Biochemist: The target is a GNAT family N-acetyltransferase from Clostridia: MNIRFAEIKDRELLISYDKHISKEEMRNIIQQSRIILVEDHNQFVGWLRYNLFWDHTPFINMLYILEEYRGKGFGRQVVEFWENEMRPQEASV

The starting antibody Fv, numbered sequentially along each chain, is: VH: EVKLVESGGGLVQPGGSLTLSCATSGFTDNSGWMYWVRQTPEKRLEWVAYITGVDGDKYYSDAVKGRFTISRDNAKNTLFLQMSRLKSEDTAVYYCARDYEPRLKYWGQGTSVTVSS VL: DVVMTQTPLSLPVSLGDQASISCRSSQSLDVENGPTLLHWYLQKPGQSPKLLIYKVPFRASGVPDRFSGSGSGTDFTLKISRVEAEDLGVYFCSQMTLRGVTTFGGGTKLEIK

Predicted structure:
């Protein structure tokens, strides 16, 4: 299992799956490190997309695990990865 | 529960026009890509057109480009196919189809279009 | 568009037989860092197509394990280990590009001898 921030090479894949954002916004949020991918045995498993609420508070907009990979703990693991990455960004308002 | 229901088919002469509708329900949002796929009398399946979600980009097969227009009304959860300059080779059962993932899991029952003189 | 070629066009069987259907694409369906979007549908008489195998080799919900999909590149196979009466109908393979263009094989009619 590999959990990583998406890169520009992942853009076309993510456009085919994340139906809730535009093509242009997908490029922008990949460059801002706002999408985290889950892979298992070199297979695409799912993604987490987030933004900063009020410009500084991390908020998950999308968490999606592909149908065949659900119920195997991948969702929990990507959320844990995200929480660890966001810890320096949780300064209070 | 997901449902797709096509309507608007019928008998039309060559050069005529029809508009097909697909009423959808049970989807949690209106961002999904939606397809028209037709089945010829020879039972071949052919994609006709699809429309993307947020961007609303429209794509057409070469067989219908310039003659057909796909559109959606998200407020009414309805997909449309405006067909003009119909030819005998457009005779088919027209399905709407969709899934959130890149596959076609949900299909309507189809609506029949016959182009005959 | 990617051309999908199915063989055979007609497959007569006896109930309980094994069945095998071939699907070949005009170009590789392998995608760098992406899925192989090769799908199989079953259309029973009087019904719309129903998803059977998606993103080979995964079975759709409710599909019995006697159905299996395999293959990569340009060559794909659907196998039915023991044909039952409810399996009769026309089988279609299809591919979808990441941009959304989908094409279908010509169909294979599974029918009783």
């Amino acid at each position: 299992m590999n959990i990583r921030f998406a890169e520009i090479k992942d853009r076309e894949l993510l456009i085919s799956y994340d139906k809730h954002i535009s093509k242009e916004e997908m490029r922008n949020i990949i460059q801002q490190s706002r999408i985290i991918l889950v892979e298992d045995h070199n297979q695409f498993v799912g993604w987490l997309r987030y933004n900063l609420f009020w410009d500084h508070t991390p908020f998950i907009n999308m968490l999606y695990i592909l149908e065949e990979y659900r119920g195997k703990g991948f969702g929990r693991q990507v959320v844990e990865f995200w929480e660890n990455e966001m810890r320096p960004q949780e300064a209070s308002v | 529960e997901v449902k797709l229901v096509e309507s608007g088919g019928g008998l039309v002469q060559p050069g005529g026009s029809l508009t097909l509708s697909c009423a959808t329900s049970g989807f949690t949002d209106n961002s999904g890509w939606m397809y028209w796929v037709r089945q010829t009398p020879e039972k071949r399946l052919e994609w006709v057109a699809y429309i993307t979600g947020v961007d609303g980009d429209k794509y057409y097969s070469d067989a219908v480009k310039g003659r057909f227009t796909i559109s959606r009304d998200n407020a009414k959860n309805t997909l449309f196919l405006q067909m003009s300059r119909l030819k005998s080779e457009d005779t088919a059962v027209y399905y709407c189809a969709r899934d959130y993932e890149p596959r076609l899991k949900y299909w309507g029952q189809g609506t029949s279009v016959t182009v005959s003189s | 568009d990617v051309v999908m070629t199915q063989t055979p066009l007609s497959l007569p069987v006896s109930l309980g037989d094994q069945a095998s259907i071939s699907c070949r694409s005009s170009q590789s369906l392998d995608v760098e860092n992406g899925p192989t979007l090769l799908h199989w549908y079953l259309q029973k008489p009087g019904q719309s197509p129903k998803l059977l195998i998606y993103k080979v080799p995964f079975r759709a919900s409710g599909v019995p394990d006697r159905f299996s999909g395999s293959g990569s590149g340009t060559d794909f196979t659907l196998k039915i280990s023991r044909v039952e009466a409810e399996d009769l109908g026309v089988y279609f393979c299809s591919q979808m590009t990441l941009r959304g263009v989908t094409t279908f094989g010509g169909g294979t009619k599974l029918e009783i001898k």

Structural biologist: Every structure and every effect on binding here is computed, not measured, and reflects how a structure prediction model judges the interface.

Biochemist: What happens with heavy-chain P102→S, in CDR-H3?

Structural biologist: The proline rests against target Y17, and replacing it is predicted to weaken binding. Serine keeps that contact and heavy-chain D99 gains a salt bridge to target K19, but heavy-chain Y100 loses contacts with that lysine. Serine may offer too little to pay for the rearrangement.

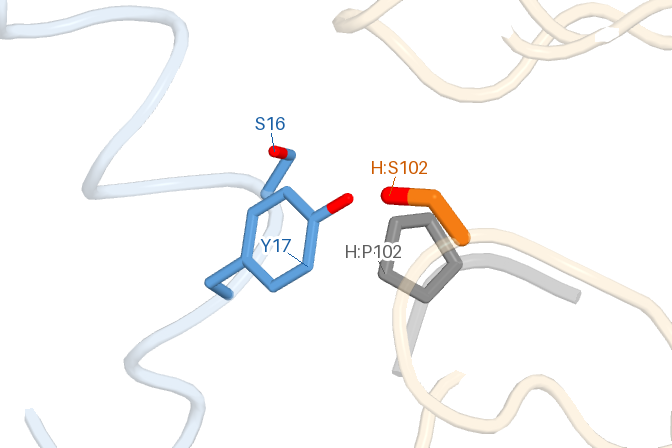
Heavy-chain P102→S beside target S16 and Y17, with the old side chain gray, the new one orange and target residues blue. Here and below, any dashes link polar atoms that lie close in one sampled model; the text follows the consensus of the predictions, so the two can differ.

Biochemist: And heavy-chain P102→E / light-chain L98→D?

Structural biologist: Besides the proline on target Y17, this replaces a CDR-L3 leucine lying against target E12, L13 and S16. The modelled interface deteriorates sharply, leaving no reliable binding arrangement. An acid near target E12 could be repelled, but I cannot separate the two changes.

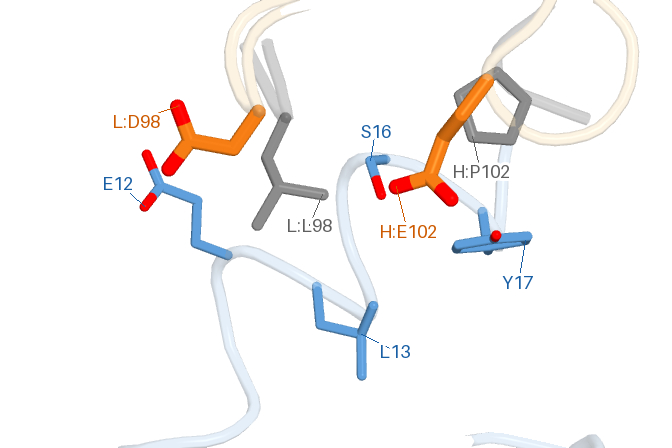
Heavy-chain P102→E / light-chain L98→D overlaid on the parent pose, with target E12, L13, S16 and Y17.

Biochemist: What about heavy-chain P102→N, at that same contact with target Y17?

Structural biologist: It is predicted to be tolerated, with no clear gain, so the parent sequence stays. Asparagine hydrogen-bonds to target S16 and Y17, while its neighbours rearrange much as they do with serine. The added bonds may offset the cost.

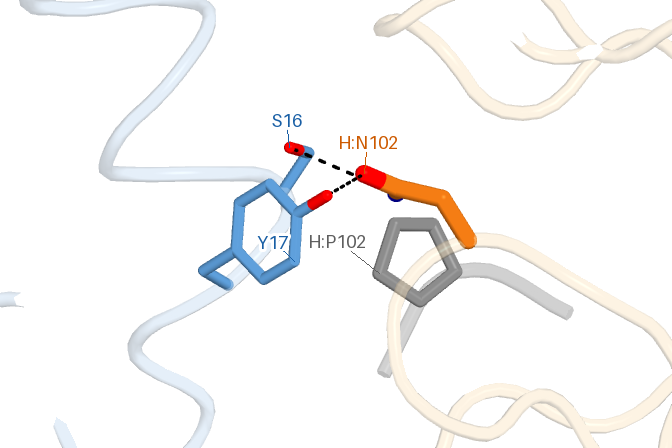
Heavy-chain P102→N with target S16 and Y17.

Biochemist: Does heavy-chain G32→D make a difference?

Structural biologist: This CDR-H1 glycine only grazes target K19. Predicted affinity is essentially unchanged, and the change is not kept. Aspartate remains just as peripheral, apparently too poorly placed to exploit the lysine's opposite charge.

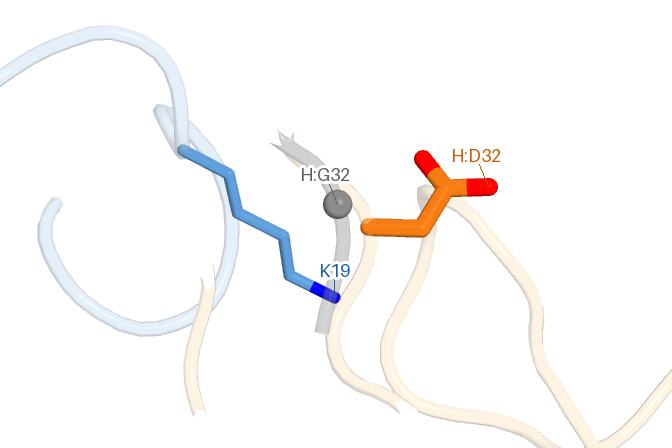
Heavy-chain G32→D with target K19.

Biochemist: How does light-chain F58→Y fare?

Structural biologist: The CDR-L2 phenylalanine sits against target E68. Adding a hydroxyl is predicted to be severely damaging. No dependable pose emerges, so contacts cannot explain it, though the site may lack room for a polar ring tip.

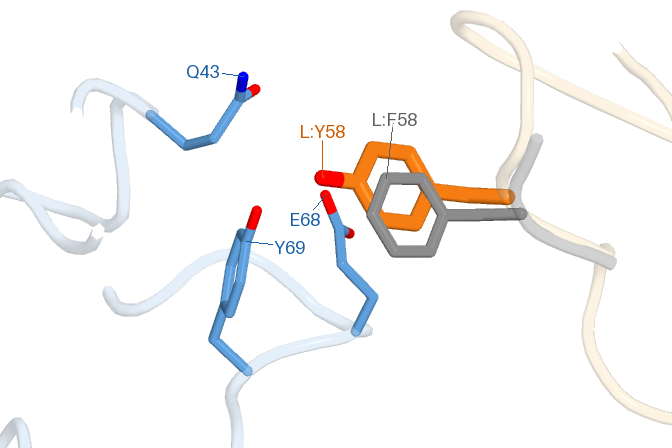
Light-chain F58→Y overlaid on the parent pose, with target Q43, E68 and Y69.

Biochemist: What does heavy-chain E101→L do?

Structural biologist: This CDR-H3 glutamate touches target Y17 and Y64 and hydrogen-bonds to Y64 and the E67 backbone, despite the nearby negative charges of target E67 and E68. With leucine, predicted affinity is far lower, and the antibody cannot be placed with confidence. The hydrogen bonds probably matter more than any relief from repulsion.

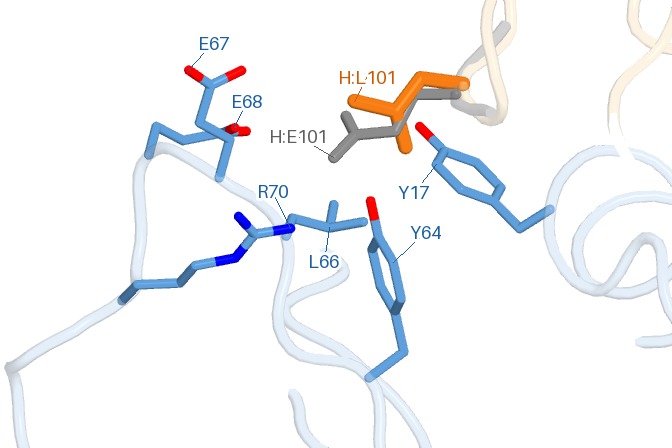
Heavy-chain E101→L overlaid on the parent pose, with target Y17, Y64, E67, E68 and R70.

Biochemist: What about light-chain G34→R / P57→N?

Structural biologist: The CDR-L1 glycine hardly reaches target L13, and the CDR-L2 proline has no consistent target contact. The pair is predicted to strengthen binding, and this candidate becomes the parent sequence. Arginine forms a salt bridge with target D10, hydrogen-bonds to the K9 backbone and lies against L13, while asparagine finds no lasting partner. That points toward arginine, although neither change is tested alone.

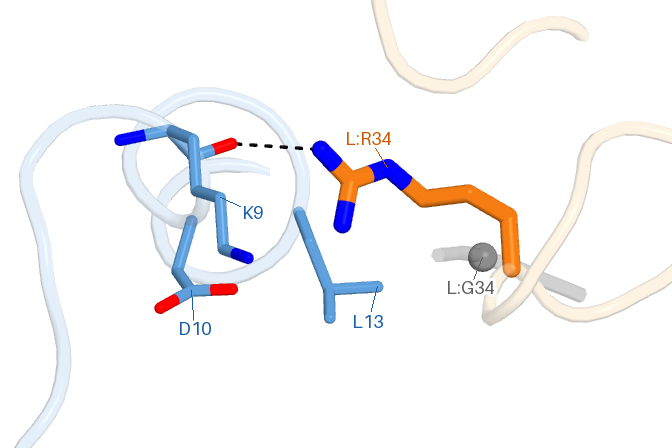
Light-chain G34→R with target K9, D10 and L13.

Biochemist: What follows from heavy-chain D55→E?

Structural biologist: The CDR-H2 aspartate contacts target S22 and K23, making both a backbone hydrogen bond and a salt bridge with the lysine. Predicted affinity is lower with glutamate. The hydrogen bond survives, but the salt bridge goes, and heavy-chain V54 leaves target I21. The longer side chain probably misplaces the charge.

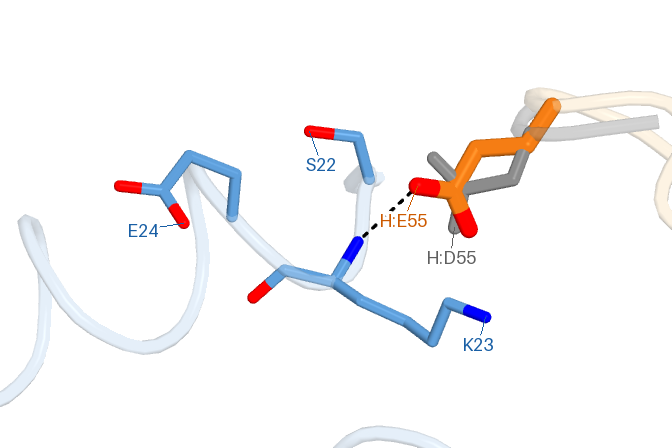
Heavy-chain D55→E with target S22, K23 and E24.

Biochemist: And heavy-chain Y100→F, in CDR-H3?

Structural biologist: The tyrosine nestles against target K19, H20 and Y64, with hydrogen bonds to K19 and H20. Removing its hydroxyl is predicted to be tolerated, though the parent sequence keeps tyrosine. Phenylalanine retains the bond from its own backbone to target K19 and also reaches target W47 and M62. Extra nonpolar contact may balance the lost hydrogen bonds.

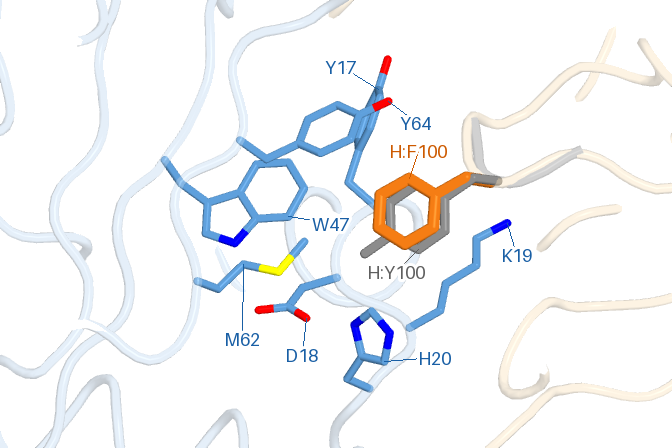
Heavy-chain Y100→F with target K19, H20, W47, M62 and Y64.

Biochemist: How about heavy-chain D99→S / light-chain R34→G?

Structural biologist: The CDR-H3 aspartate bonds through its backbone to target K19, and the arginine engages target K9, D10 and L13. This candidate is predicted to weaken binding greatly. Both replacements make only glancing contact, the antibody shifts, and heavy-chain D55 loses its salt bridge to target K23. That fits a useful role for arginine, but the serine may share the blame.

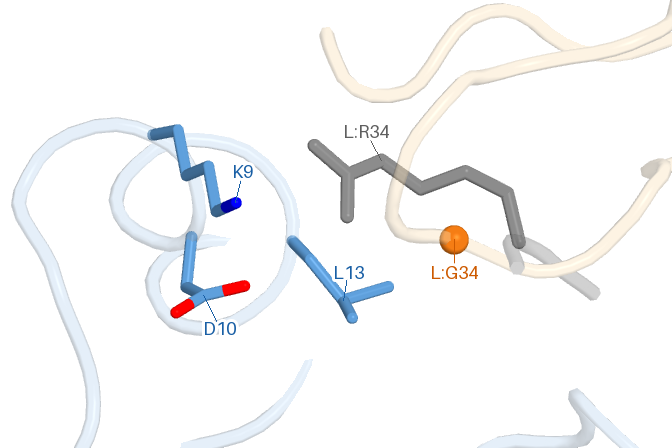
Light-chain R34→G with target K9, D10 and L13.

Biochemist: What comes of light-chain L37→F / L98→Y?

Structural biologist: The first leucine, in CDR-L1, skims target Y17, and the second covers target E12, L13 and S16. The modelled interface holds about level, and neither change is adopted. Phenylalanine settles against target Y17 as light-chain P35 loses it, while tyrosine keeps target E12 and L13 but not S16. Contacts seem to be traded with little net gain.

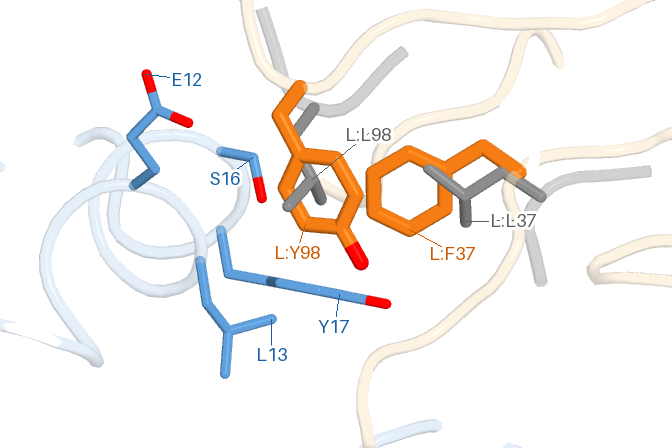
Light-chain L37→F / L98→Y with target E12, L13, S16 and Y17.

Biochemist: And light-chain L98→H alone, on that patch of target E12, L13 and S16?

Structural biologist: That is predicted to be damaging. Histidine merely brushes target S16, and light-chain R34 loses its bonds to target K9 and D10. The more polar ring probably covers this helix less well than leucine does.

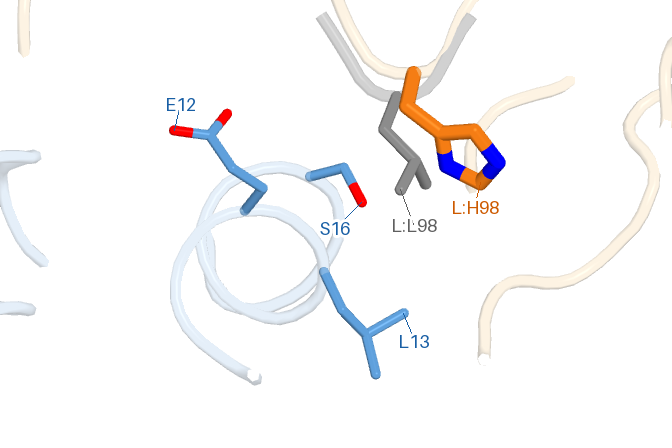
Light-chain L98→H with target E12, L13 and S16.

Biochemist: What about light-chain L37→A, where the leucine only skims target Y17?

Structural biologist: The modelled interface deteriorates badly. Alanine has no stable target contact, and nearby light-chain P35 moves from target L13 and Y17 to F44. I infer that a bulky side chain here supports the loop, even when it touches little of the target.

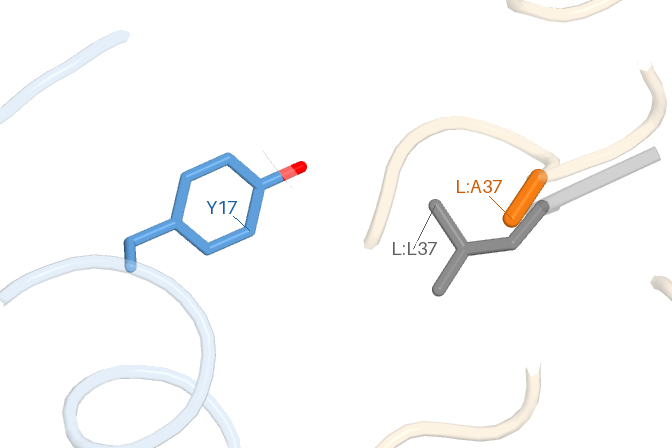
Light-chain L37→A with target Y17.

Biochemist: How does heavy-chain Y100→L compare with the parent sequence?

Structural biologist: It removes the ring that meets target K19, H20 and Y64. Predicted affinity scarcely moves, and tyrosine stays. Leucine has only marginal contact with target Y64, but heavy-chain D99 gains a salt bridge to target K19, which may compensate. The ring appears dispensable despite its many contacts.

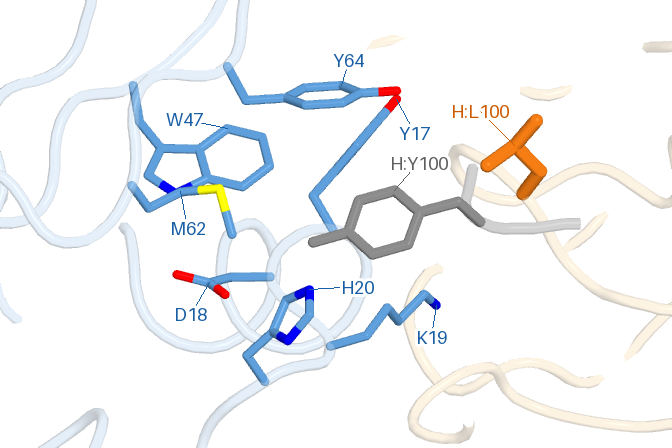
Heavy-chain Y100→L with target K19, H20, W47, M62 and Y64.

Biochemist: And heavy-chain E101→D?

Structural biologist: This shortens the acid that bonds to target Y64 and the E67 backbone. It is predicted to weaken binding. Aspartate holds on to target Y17 and Y64 but loses the bond to E67. Taken with the leucine result, this suggests that both polarity and reach matter.

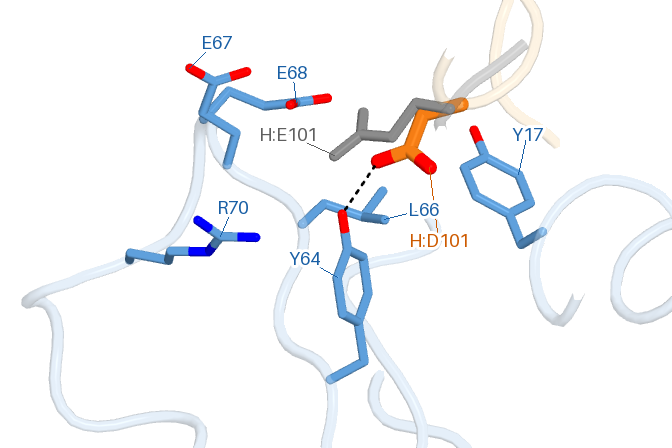
Heavy-chain E101→D with target Y17, Y64, E67, E68 and R70.

Biochemist: What does heavy-chain P102→N do in the current parent sequence?

Structural biologist: The proline still rests on target Y17. Here the change is predicted to be advantageous, and it joins the parent sequence. Asparagine keeps that contact and hydrogen-bonds to target S16, while heavy-chain W33 meets S16 and heavy-chain D99 pairs with target K19. Similar contacts accompany the earlier neutral result, so the benefit seems to depend on light-chain G34→R / P57→N, for reasons the contacts leave unclear.

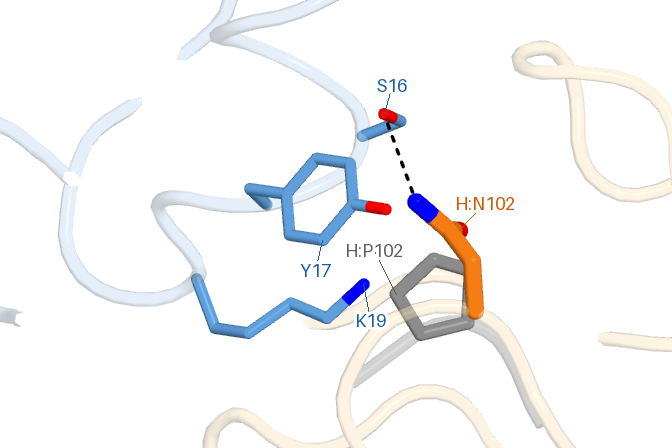
Heavy-chain P102→N with target S16, Y17 and K19.

Biochemist: What about light-chain N33→A / L98→T?

Structural biologist: The CDR-L1 asparagine lightly touches target E39 and N42, and the leucine spans target E12, L13 and S16. Predicted affinity is lower. Threonine hydrogen-bonds to target E12 but gives up the leucine's packing, and alanine just grazes target N42. Lost packing is a plausible cause, though either change could contribute.

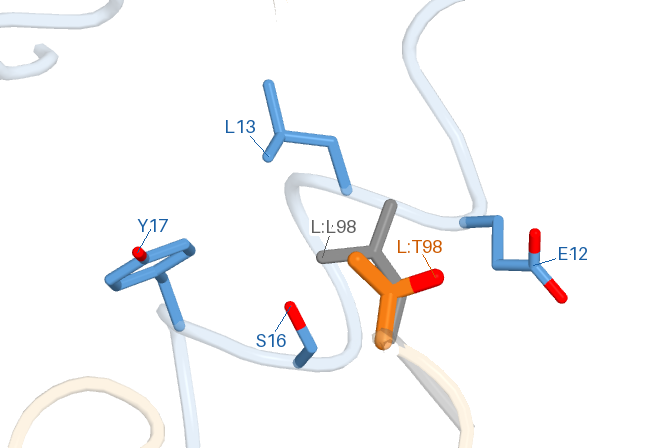
Light-chain L98→T with target E12, L13, S16 and Y17.

Biochemist: And light-chain P35→M / R99→Y?

Structural biologist: The CDR-L1 proline lies against target L13 and Y17, and the CDR-L3 arginine forms a salt bridge with target E12. The pair is predicted to be tolerated but is not carried forward. Methionine keeps the proline's contacts and adds target F44, while tyrosine leans on target E12. New packing may make up for the missing charge pair.

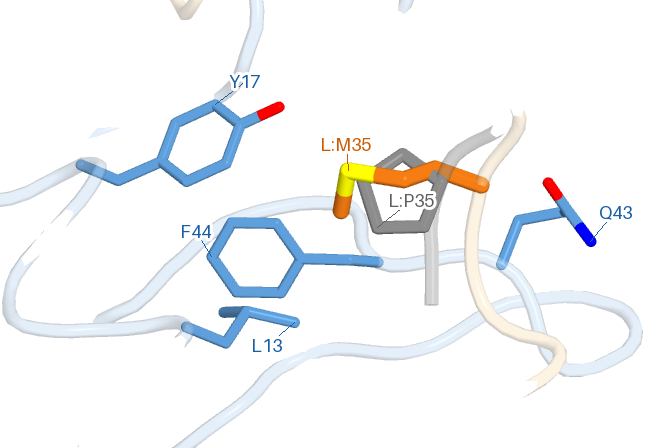
Light-chain P35→M with target L13, Y17, Q43 and F44.

Biochemist: Which candidate is best overall?

Structural biologist: The one carrying heavy-chain P102→N / light-chain G34→R / light-chain P57→N. Its interface is confidently modelled, and its predicted affinity is far higher than that of the starting antibody. Its sequence is: VH: EVKLVESGGGLVQPGGSLTLSCATSGFTDNSGWMYWVRQTPEKRLEWVAYITGVDGDKYYSDAVKGRFTISRDNAKNTLFLQMSRLKSEDTAVYYCARDYENRLKYWGQGTSVTVSS VL: DVVMTQTPLSLPVSLGDQASISCRSSQSLDVENRPTLLHWYLQKPGQSPKLLIYKVNFRASGVPDRFSGSGSGTDFTLKISRVEAEDLGVYFCSQMTLRGVTTFGGGTKLEIK

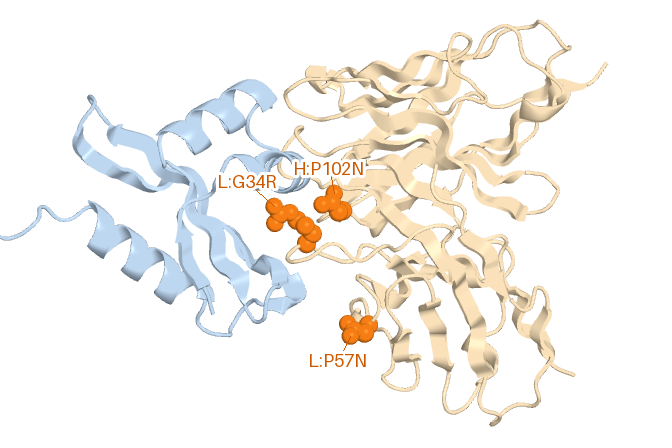
The whole final complex, with the target pale blue, the antibody pale orange and side chains that differ from the start as orange spheres.

Biochemist: So what does this target want from a binder?

Structural biologist: The predictions favor accurately placed charges around a packed helical face. Along target K9 to Y17, they favor light-chain R34, introduced together with N57, reaching target D10, and light-chain L98 covering target L13. In that setting, heavy-chain N102 adds a hydrogen bond to target S16. Light-chain position 37 appears to need bulk, with leucine or phenylalanine serving.

Acid length matters too: heavy-chain position 55 prefers aspartate for target K23, whereas heavy-chain 101 prefers glutamate to reach both target Y64 and the E67 backbone. Light-chain 58 favors phenylalanine against target E68. Heavy-chain R103 and K105 and light-chain K55 meet the target's acidic E67 and E68, though no candidate tests them. Heavy-chain 100 is more forgiving, accepting tyrosine, phenylalanine or leucine.

The predictions argue against swapping those acid lengths, putting leucine at heavy-chain 101, adding a hydroxyl at light-chain 58 or trimming light-chain 37 to alanine. Histidine at light-chain 98 is also disfavored, as are aspartate and threonine there, although those two appear only alongside other changes.